Shaping a nanobody against a bacterial DUF3024 protein

The nanobody covers a patch of its target, a bacterial DUF3024 domain-containing protein, made of an N-terminal helix, a short loop and the edge of a strand. Structures and binding effects alike come from computer prediction here, not from laboratory measurement.

Target sequence: MYSIIAALHDSNCFSSVQVIEFIDEESVKLLKIRATLTDKSLLYIMELATYDYQKYSYHWQKENGELIIRWDNKPHWKNISTFPHHRHDGENVLPSVRVSIEDVIKEINMRLEQIK

Starting nanobody: EVQLVESGGGLVQPGGSLRLSCAASGFSLSDIHFIHWVRRAPGKGEELVARILPALGLTYYADSVKGRFTISADISKNTAYLQMNSLRVEDTAVYYCARPGEGILFTRRPELLEHWGQGTLVTVSS

In silico complex, binder last:
């Protein structure tokens, strides 16, 4: 949980970071964040961990709400080789390993450099 | 009620040092809160100088002050500090400590800082 806050703080691509929900208890850890990027796009982060169970979602969208990429592990796509881990690139659902915030930031930076 | 009170400003010669304090009340520096130091020079807008998250030891400095200023905090006193060394005439400004509004952890945009202290004047002059 704190490593996500540190990674967002250390990155230059975020103009502000808003914590939506923060629960740090022995049985439940939940972090929900809305980060605004310098290009005004938004990254929504959800990380939930309980005993031996975890969910995550990293949802990167344009200012107008259009999805750019989402990484998550929701168990809707059982036929993907990395099940339950996957990503949404626009409307396409693709295989993806478990991602970290650092992986997500790296992808965001690569995409922002291509737009230059 | 969130309150921030700055102290420690004054007149100093170029090359000198000052230490500013920011006493916080209404919230705890042991929680996840960044304290921002912002300065306003005469006729100029607001410049983010430094910020600190005391609970995690995370710091940030503007390029204009890196290597000269050090931000720190004492959680037990609920107070943040800005140690200013090698002061220059262009460091002359009113210095504020500030915190963002509810939910915002940190920002690079001074207009999103909701809670401000009264300011403390730093004058660097020979």

Numbering runs sequentially along each chain, not by an antibody scheme. The binder's CDR1 and CDR2 loops meet the target helix around Tyr2, Ala6 and His9, while CDR3 pairs backbone to backbone with target Ser15, Val17 and Val19. Every swap is in the binder, and each variant is compared with the parent sequence, the best design so far.

Binder Leu105 rests against target Ile5 and Val17, and binder Phe106 against target Leu8, His9 and Val17. If L105H/F106Y were built, would it beat the parent sequence? Probably not; it is predicted to fall short. No reliable bound structure emerges. Polar histidine may suit the greasy patch poorly, but neither swap is isolated.

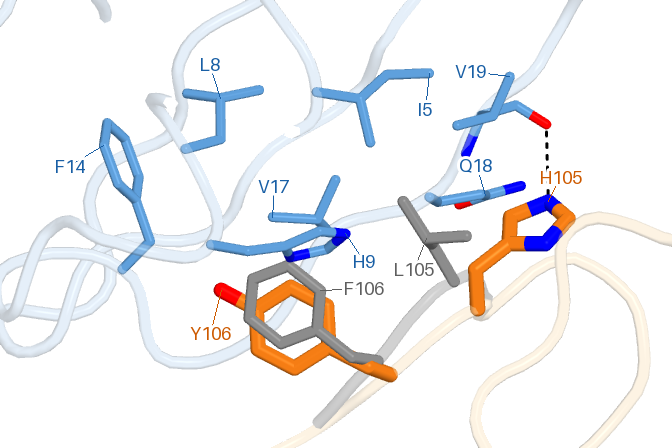
L105H/F106Y near target Ile5, His9 and Val17, with old side chains gray, new ones orange and target residues blue. Dashes in these pictures mark polar contacts in a single prediction; the text follows the consensus of the predictions, so the two can differ.

Binder Ile104 grazes target Val17 and Gln18, beside Leu105 on target Ile5 and Val17. Is I104H/L105F a good idea for binding? A bad one; predicted binding drops. The nanobody's placement becomes uncertain, perhaps because a rigid ring fits less easily than leucine, though His104 could also contribute.

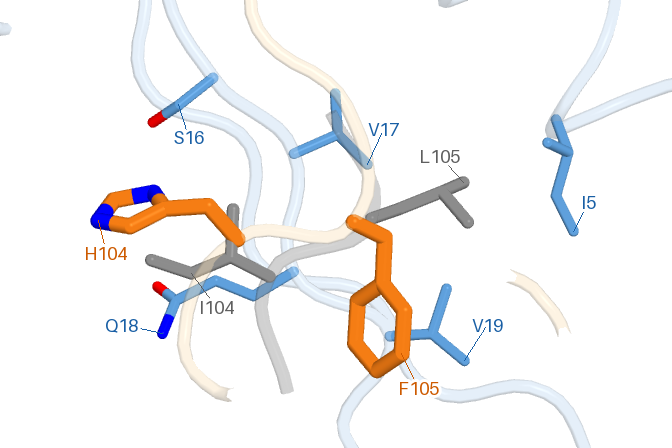
I104H/L105F beside target Ile5, Val17 and Gln18.

Binder Arg108 hydrogen-bonds to the backbone of target Ser11 and Phe14, and pairs with and leans on target Ser15. Does R108D improve binding? Yes, predicted binding rises sharply, and this becomes the parent sequence. Asp108 keeps only the Ser15 contacts, and binder Phe106 loses target Leu8. A short, negative side chain may suit this spot, but the contacts do not explain the gain.

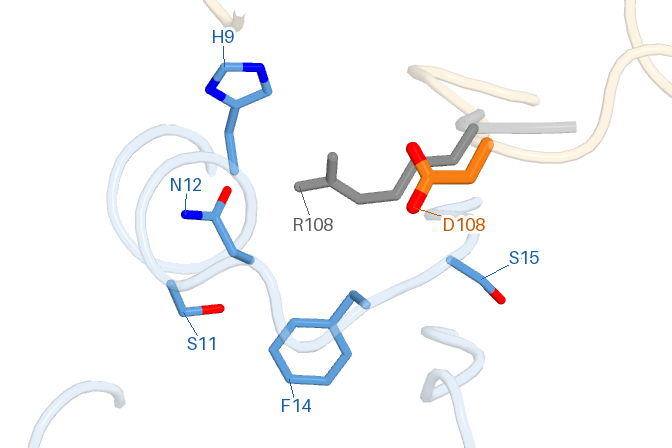
R108D with target Ser11, Phe14 and Ser15.

Binder Asp108 sits on target Ser15, while binder Leu112 brushes target Ser16. Would a D108T/L112H variant outdo the parent sequence? Probably not; it is expected to bind less well. Thr108 keeps the Ser15 contacts and adds a hydrogen bond to that residue's backbone, while His112 finds no stable partner. Losing either the negative charge or the leucine may outweigh the added bond.

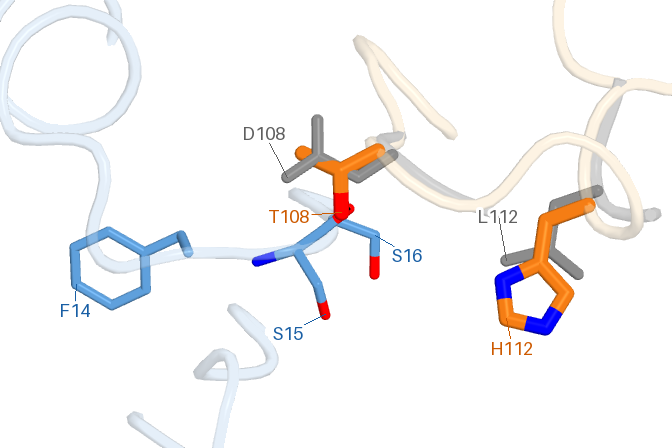
D108T/L112H near target Phe14, Ser15 and Ser16.

Binder Leu105 now nestles among target Ile5, Val17 and Val19. Is L105Y a good move or a bad one? Bad; modelled binding falls steeply, with no dependable docking. This lone swap suggests that the hydrophobic patch between helix and strand takes an aliphatic side chain more readily than a bulky ring.

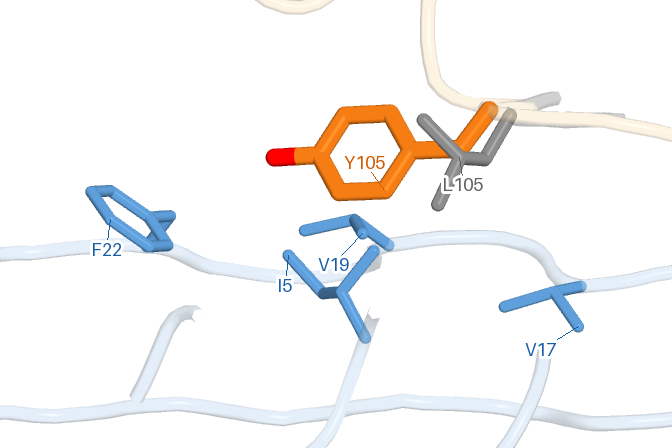
L105Y among target Ile5, Val17, Val19 and Phe22.

Binder Phe34 lies against target His9, and binder Asp108 against target Ser15. Does F34V/D108Y make the nanobody bind better? No, it is predicted to bind far worse. The complex is too uncertain to read. Valine may leave a gap at the helix, or tyrosine may fit poorly by the strand.

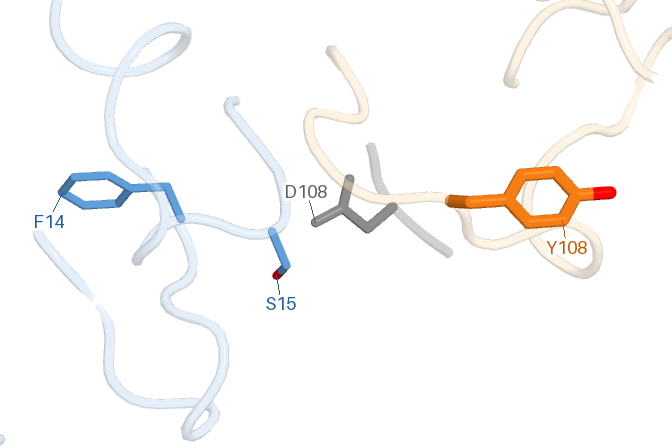
D108Y next to target Phe14 and Ser15.

Binder Ile104 skims target Val17 and Gln18, and binder Phe106 presses on target His9 and Val17. Assuming I104V/F106L were made, would it come out ahead? Probably not; it is computed to fall far short. No convincing arrangement appears. Both side chains shrink, and losing the more engaged aromatic ring is plausibly the greater cost.

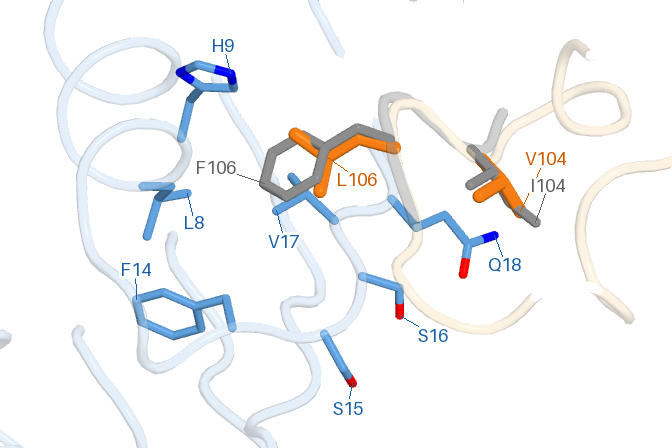
I104V/F106L with target His9, Val17 and Gln18.

Binder Arg51 touches and hydrogen-bonds to target His9, while binder Thr107 rests on target Ser16. Good idea or bad, R51Y/T107S? Bad; predicted binding drops a long way, leaving the nanobody without a clear position. Tyrosine cannot reproduce arginine's flexible, charged reach, and serine lacks threonine's methyl group; either could matter.

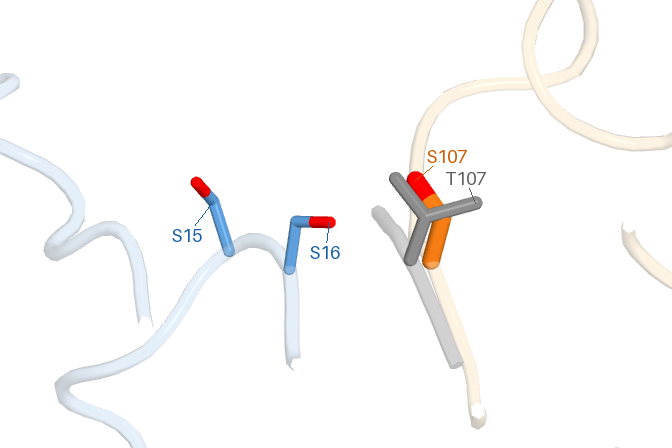
T107S beside target Ser15 and Ser16.

Binder Leu58 covers target Ala6 and His9, and binder Phe106 spans target His9 and Val17. Does L58T/F106M strengthen binding? No, modelled binding is much weaker. There are no trustworthy new contacts to inspect, though flexible methionine may be a poor substitute for a flat ring.

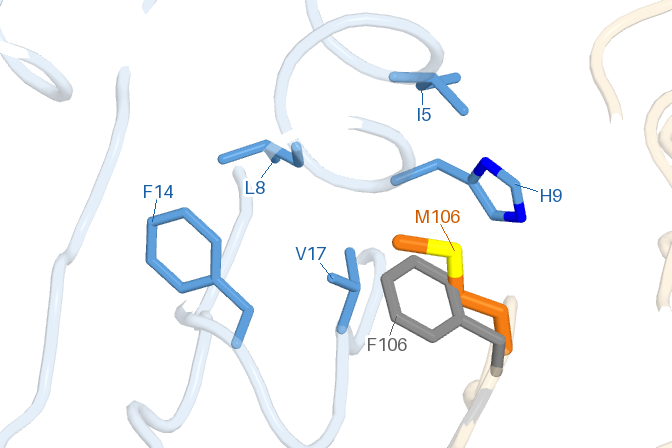
F106M near target His9, Phe14 and Val17.

Binder Leu58 still lies on target Ala6 and His9, and binder Arg109 just reaches target Ser15. Would L58T/R109H, once built, beat the parent sequence? Most likely, yes; predicted binding improves, and both swaps are carried forward. Thr58 stays against target His9 and hydrogen-bonds to it and to Asp10. His109 only grazes target Ser15, and binder Phe34 gains target Ile5. A hydroxyl plausibly suits this polar end of the helix, although the credit cannot be divided. The result also points toward F106M as the previous variant's problem.

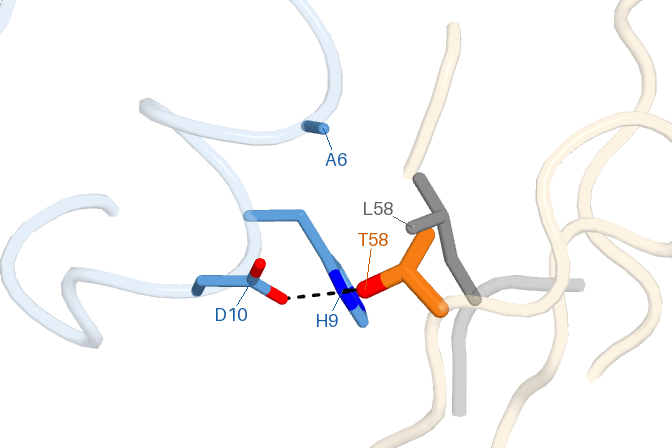
L58T with target Ala6, His9 and Asp10.

Binder Phe106 contacts target His9 and Val17, and binder Asp108 pairs with target Ser15. Is F106V/D108T good or bad for binding? Bad; expected affinity plunges, and no settled complex results. Since an earlier variant with Thr108 stayed docked, the small valine is the likelier cause.

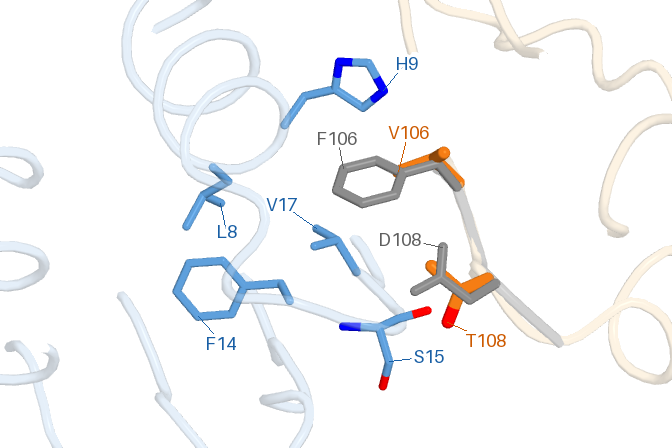
F106V/D108T, overlaid on the parent's pose, near target His9, Ser15 and Val17.

Binder Thr107 leans on target Ser16. Does T107N give tighter binding? No, computed binding is far weaker. The nanobody cannot be placed with confidence. Threonine's branched shape favors an extended backbone, so asparagine may undermine CDR3's pairing with the target strand.

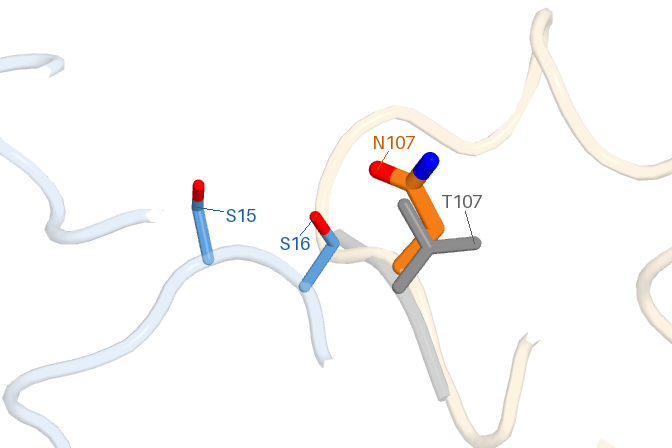
T107N alongside target Ser15 and Ser16.

Binder Leu112 makes only glancing contact with target Ser16. Would an L112R variant surpass the parent sequence? Probably not; it is predicted to trail. Arg112 touches the same serine just as lightly, so the contacts leave the loss unexplained.

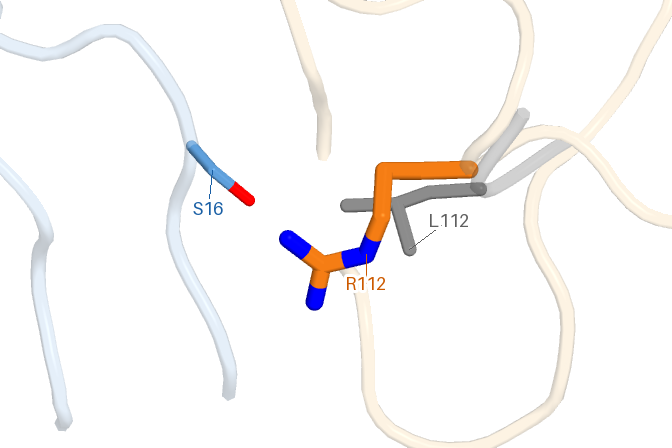
L112R near target Ser16.

Binder Phe106 bridges target His9 and Val17. Is F106Y alone a good idea or a bad one? Neither, really; predicted binding holds steady, and the parent sequence keeps phenylalanine. Tyr106 preserves the contacts and adds a hydrogen bond to the backbone of target Phe14. The ring seems to be what counts, which makes L105H the stronger suspect in the first variant.

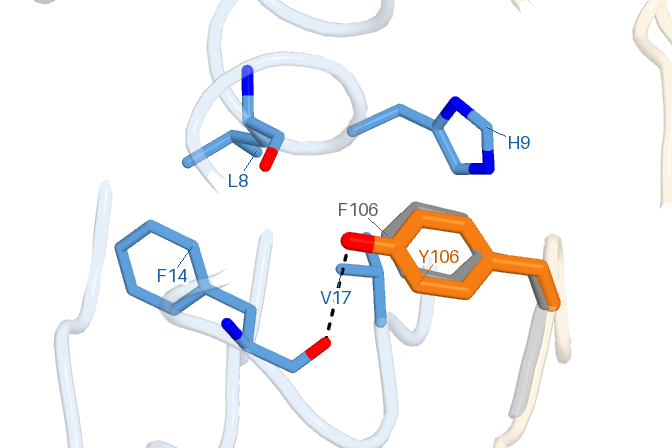
F106Y among target Leu8, His9, Phe14 and Val17.

Binder Leu53 scarcely meets target Ile5, while binder Leu105 lies against target Ile5, Val17 and Val19. Does L53S/L105I help? Yes, modelled binding goes up, and both swaps join the parent sequence. Ser53 has no lasting target contact. Ile105 packs against target Ile5 and Val19 and keeps the backbone bond to Val17. Binder Ile32 and Leu56 gain target Ile5, and binder Ile104 settles on target Gln18, while binder Phe34 leaves Ile5 and Thr58 loses its hydrogen bond to target His9. The interface may be reseating more snugly, through either swap or both.

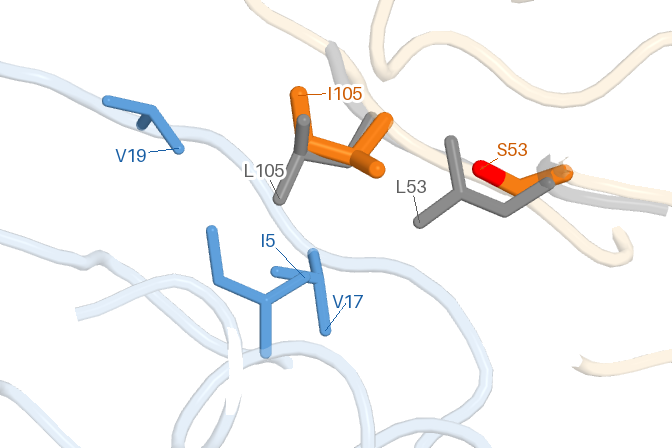
L53S/L105I with target Ile5, Val17 and Val19.

Binder Arg51 holds target His9 through packing and a hydrogen bond. If R51H were built, would it bind better than the parent sequence? Probably not; the prediction puts it far behind. His51 keeps the packing without the bond. Binder Ile32 and Ile105 also lose target Ile5, and binder Thr58 loses its bond to target Asp10. Arginine's length or charge may help seat the nanobody along the helix.

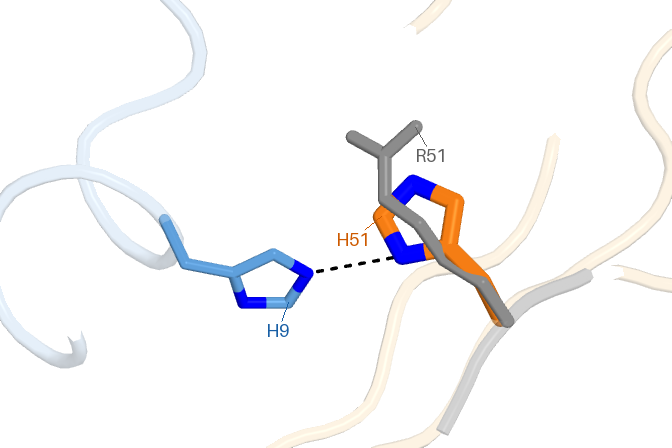
R51H facing target His9.

Binder Gly103 pairs with the backbone of target Val19, and binder Phe106 now touches target His9, Phe14 and Val17. Is G103D/F106I a good bet? No; predicted binding falls heavily, and the bound geometry is unresolved. The loop may need glycine's freedom, the aromatic ring, or both.

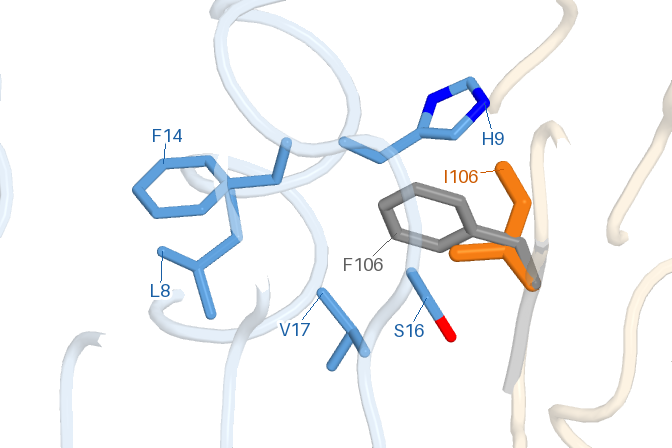
F106I, overlaid on the parent's pose, near target His9, Phe14 and Val17.

Binder Ile32 covers target Tyr2 and Ile5, and binder Arg51 bonds to target His9. Does I32L/R51H raise affinity? No, it is computed to bind far worse. Leu32 retains only Tyr2. Binder Thr58 loses its bond to target Asp10, and binder Ile105 and Phe106 lose target Ile5 and Phe14, respectively. His51 does hydrogen-bond to target His9 here, suggesting that this bond alone cannot replace arginine. Because R51H is so costly by itself, the effect of I32L is unclear.

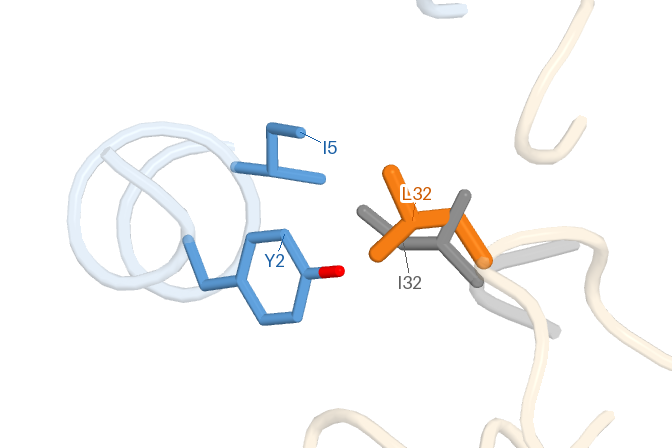
I32L beside target Tyr2 and Ile5.

The best design overall carries L53S/L58T/L105I/R108D/R109H. It is predicted to bind far better than the starting nanobody, and its interface is modelled with confidence.

Final sequence: EVQLVESGGGLVQPGGSLRLSCAASGFSLSDIHFIHWVRRAPGKGEELVARISPALGTTYYADSVKGRFTISADISKNTAYLQMNSLRVEDTAVYYCARPGEGIIFTDHPELLEHWGQGTLVTVSS

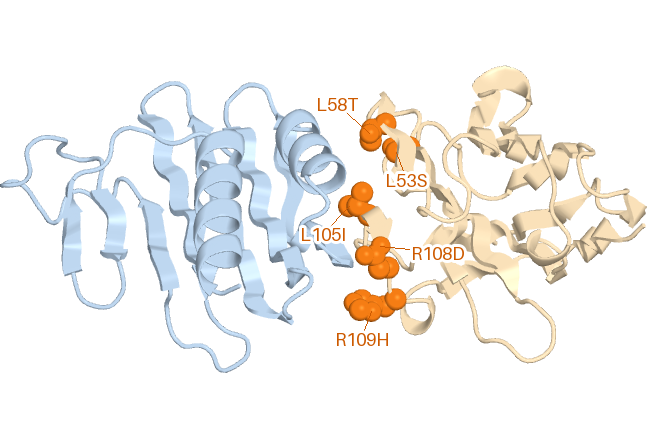
The final complex, with the target pale blue, the binder pale orange and side chains that differ from the start as orange spheres.

What does this target want from a binder? Along its strand, the predictions favor an extended CDR3, with binder Gly103, Ile105, Phe106 and Asp108 bonding to the backbones of target Val19, Val17 and Ser15. They favor an aliphatic side chain at binder position 105, phenylalanine or tyrosine at 106, threonine at 107 and aspartate at 108, the only gain traced to a single swap. In the final model, binder Ile104 rests on target Gln18, and binder His109 hydrogen-bonds to target Ser15.

Along the helix, the favored design sets hydrophobic Ile32 and Leu56 over target Tyr2 and Ile5, Phe34 and the long Arg51 against target His9, and the small, polar Thr58 within bonding reach of target Asp10.

The predictions argue directly against histidine at binder position 51, tyrosine at 105, asparagine at 107 and arginine at 112. Other rings at 105 and nonaromatic residues at 106 also look unfavorable, though that evidence comes from paired swaps. An extra hydrogen bond does not by itself promise better predicted binding; side chains that let the binder sit against helix and strand together appear to matter more.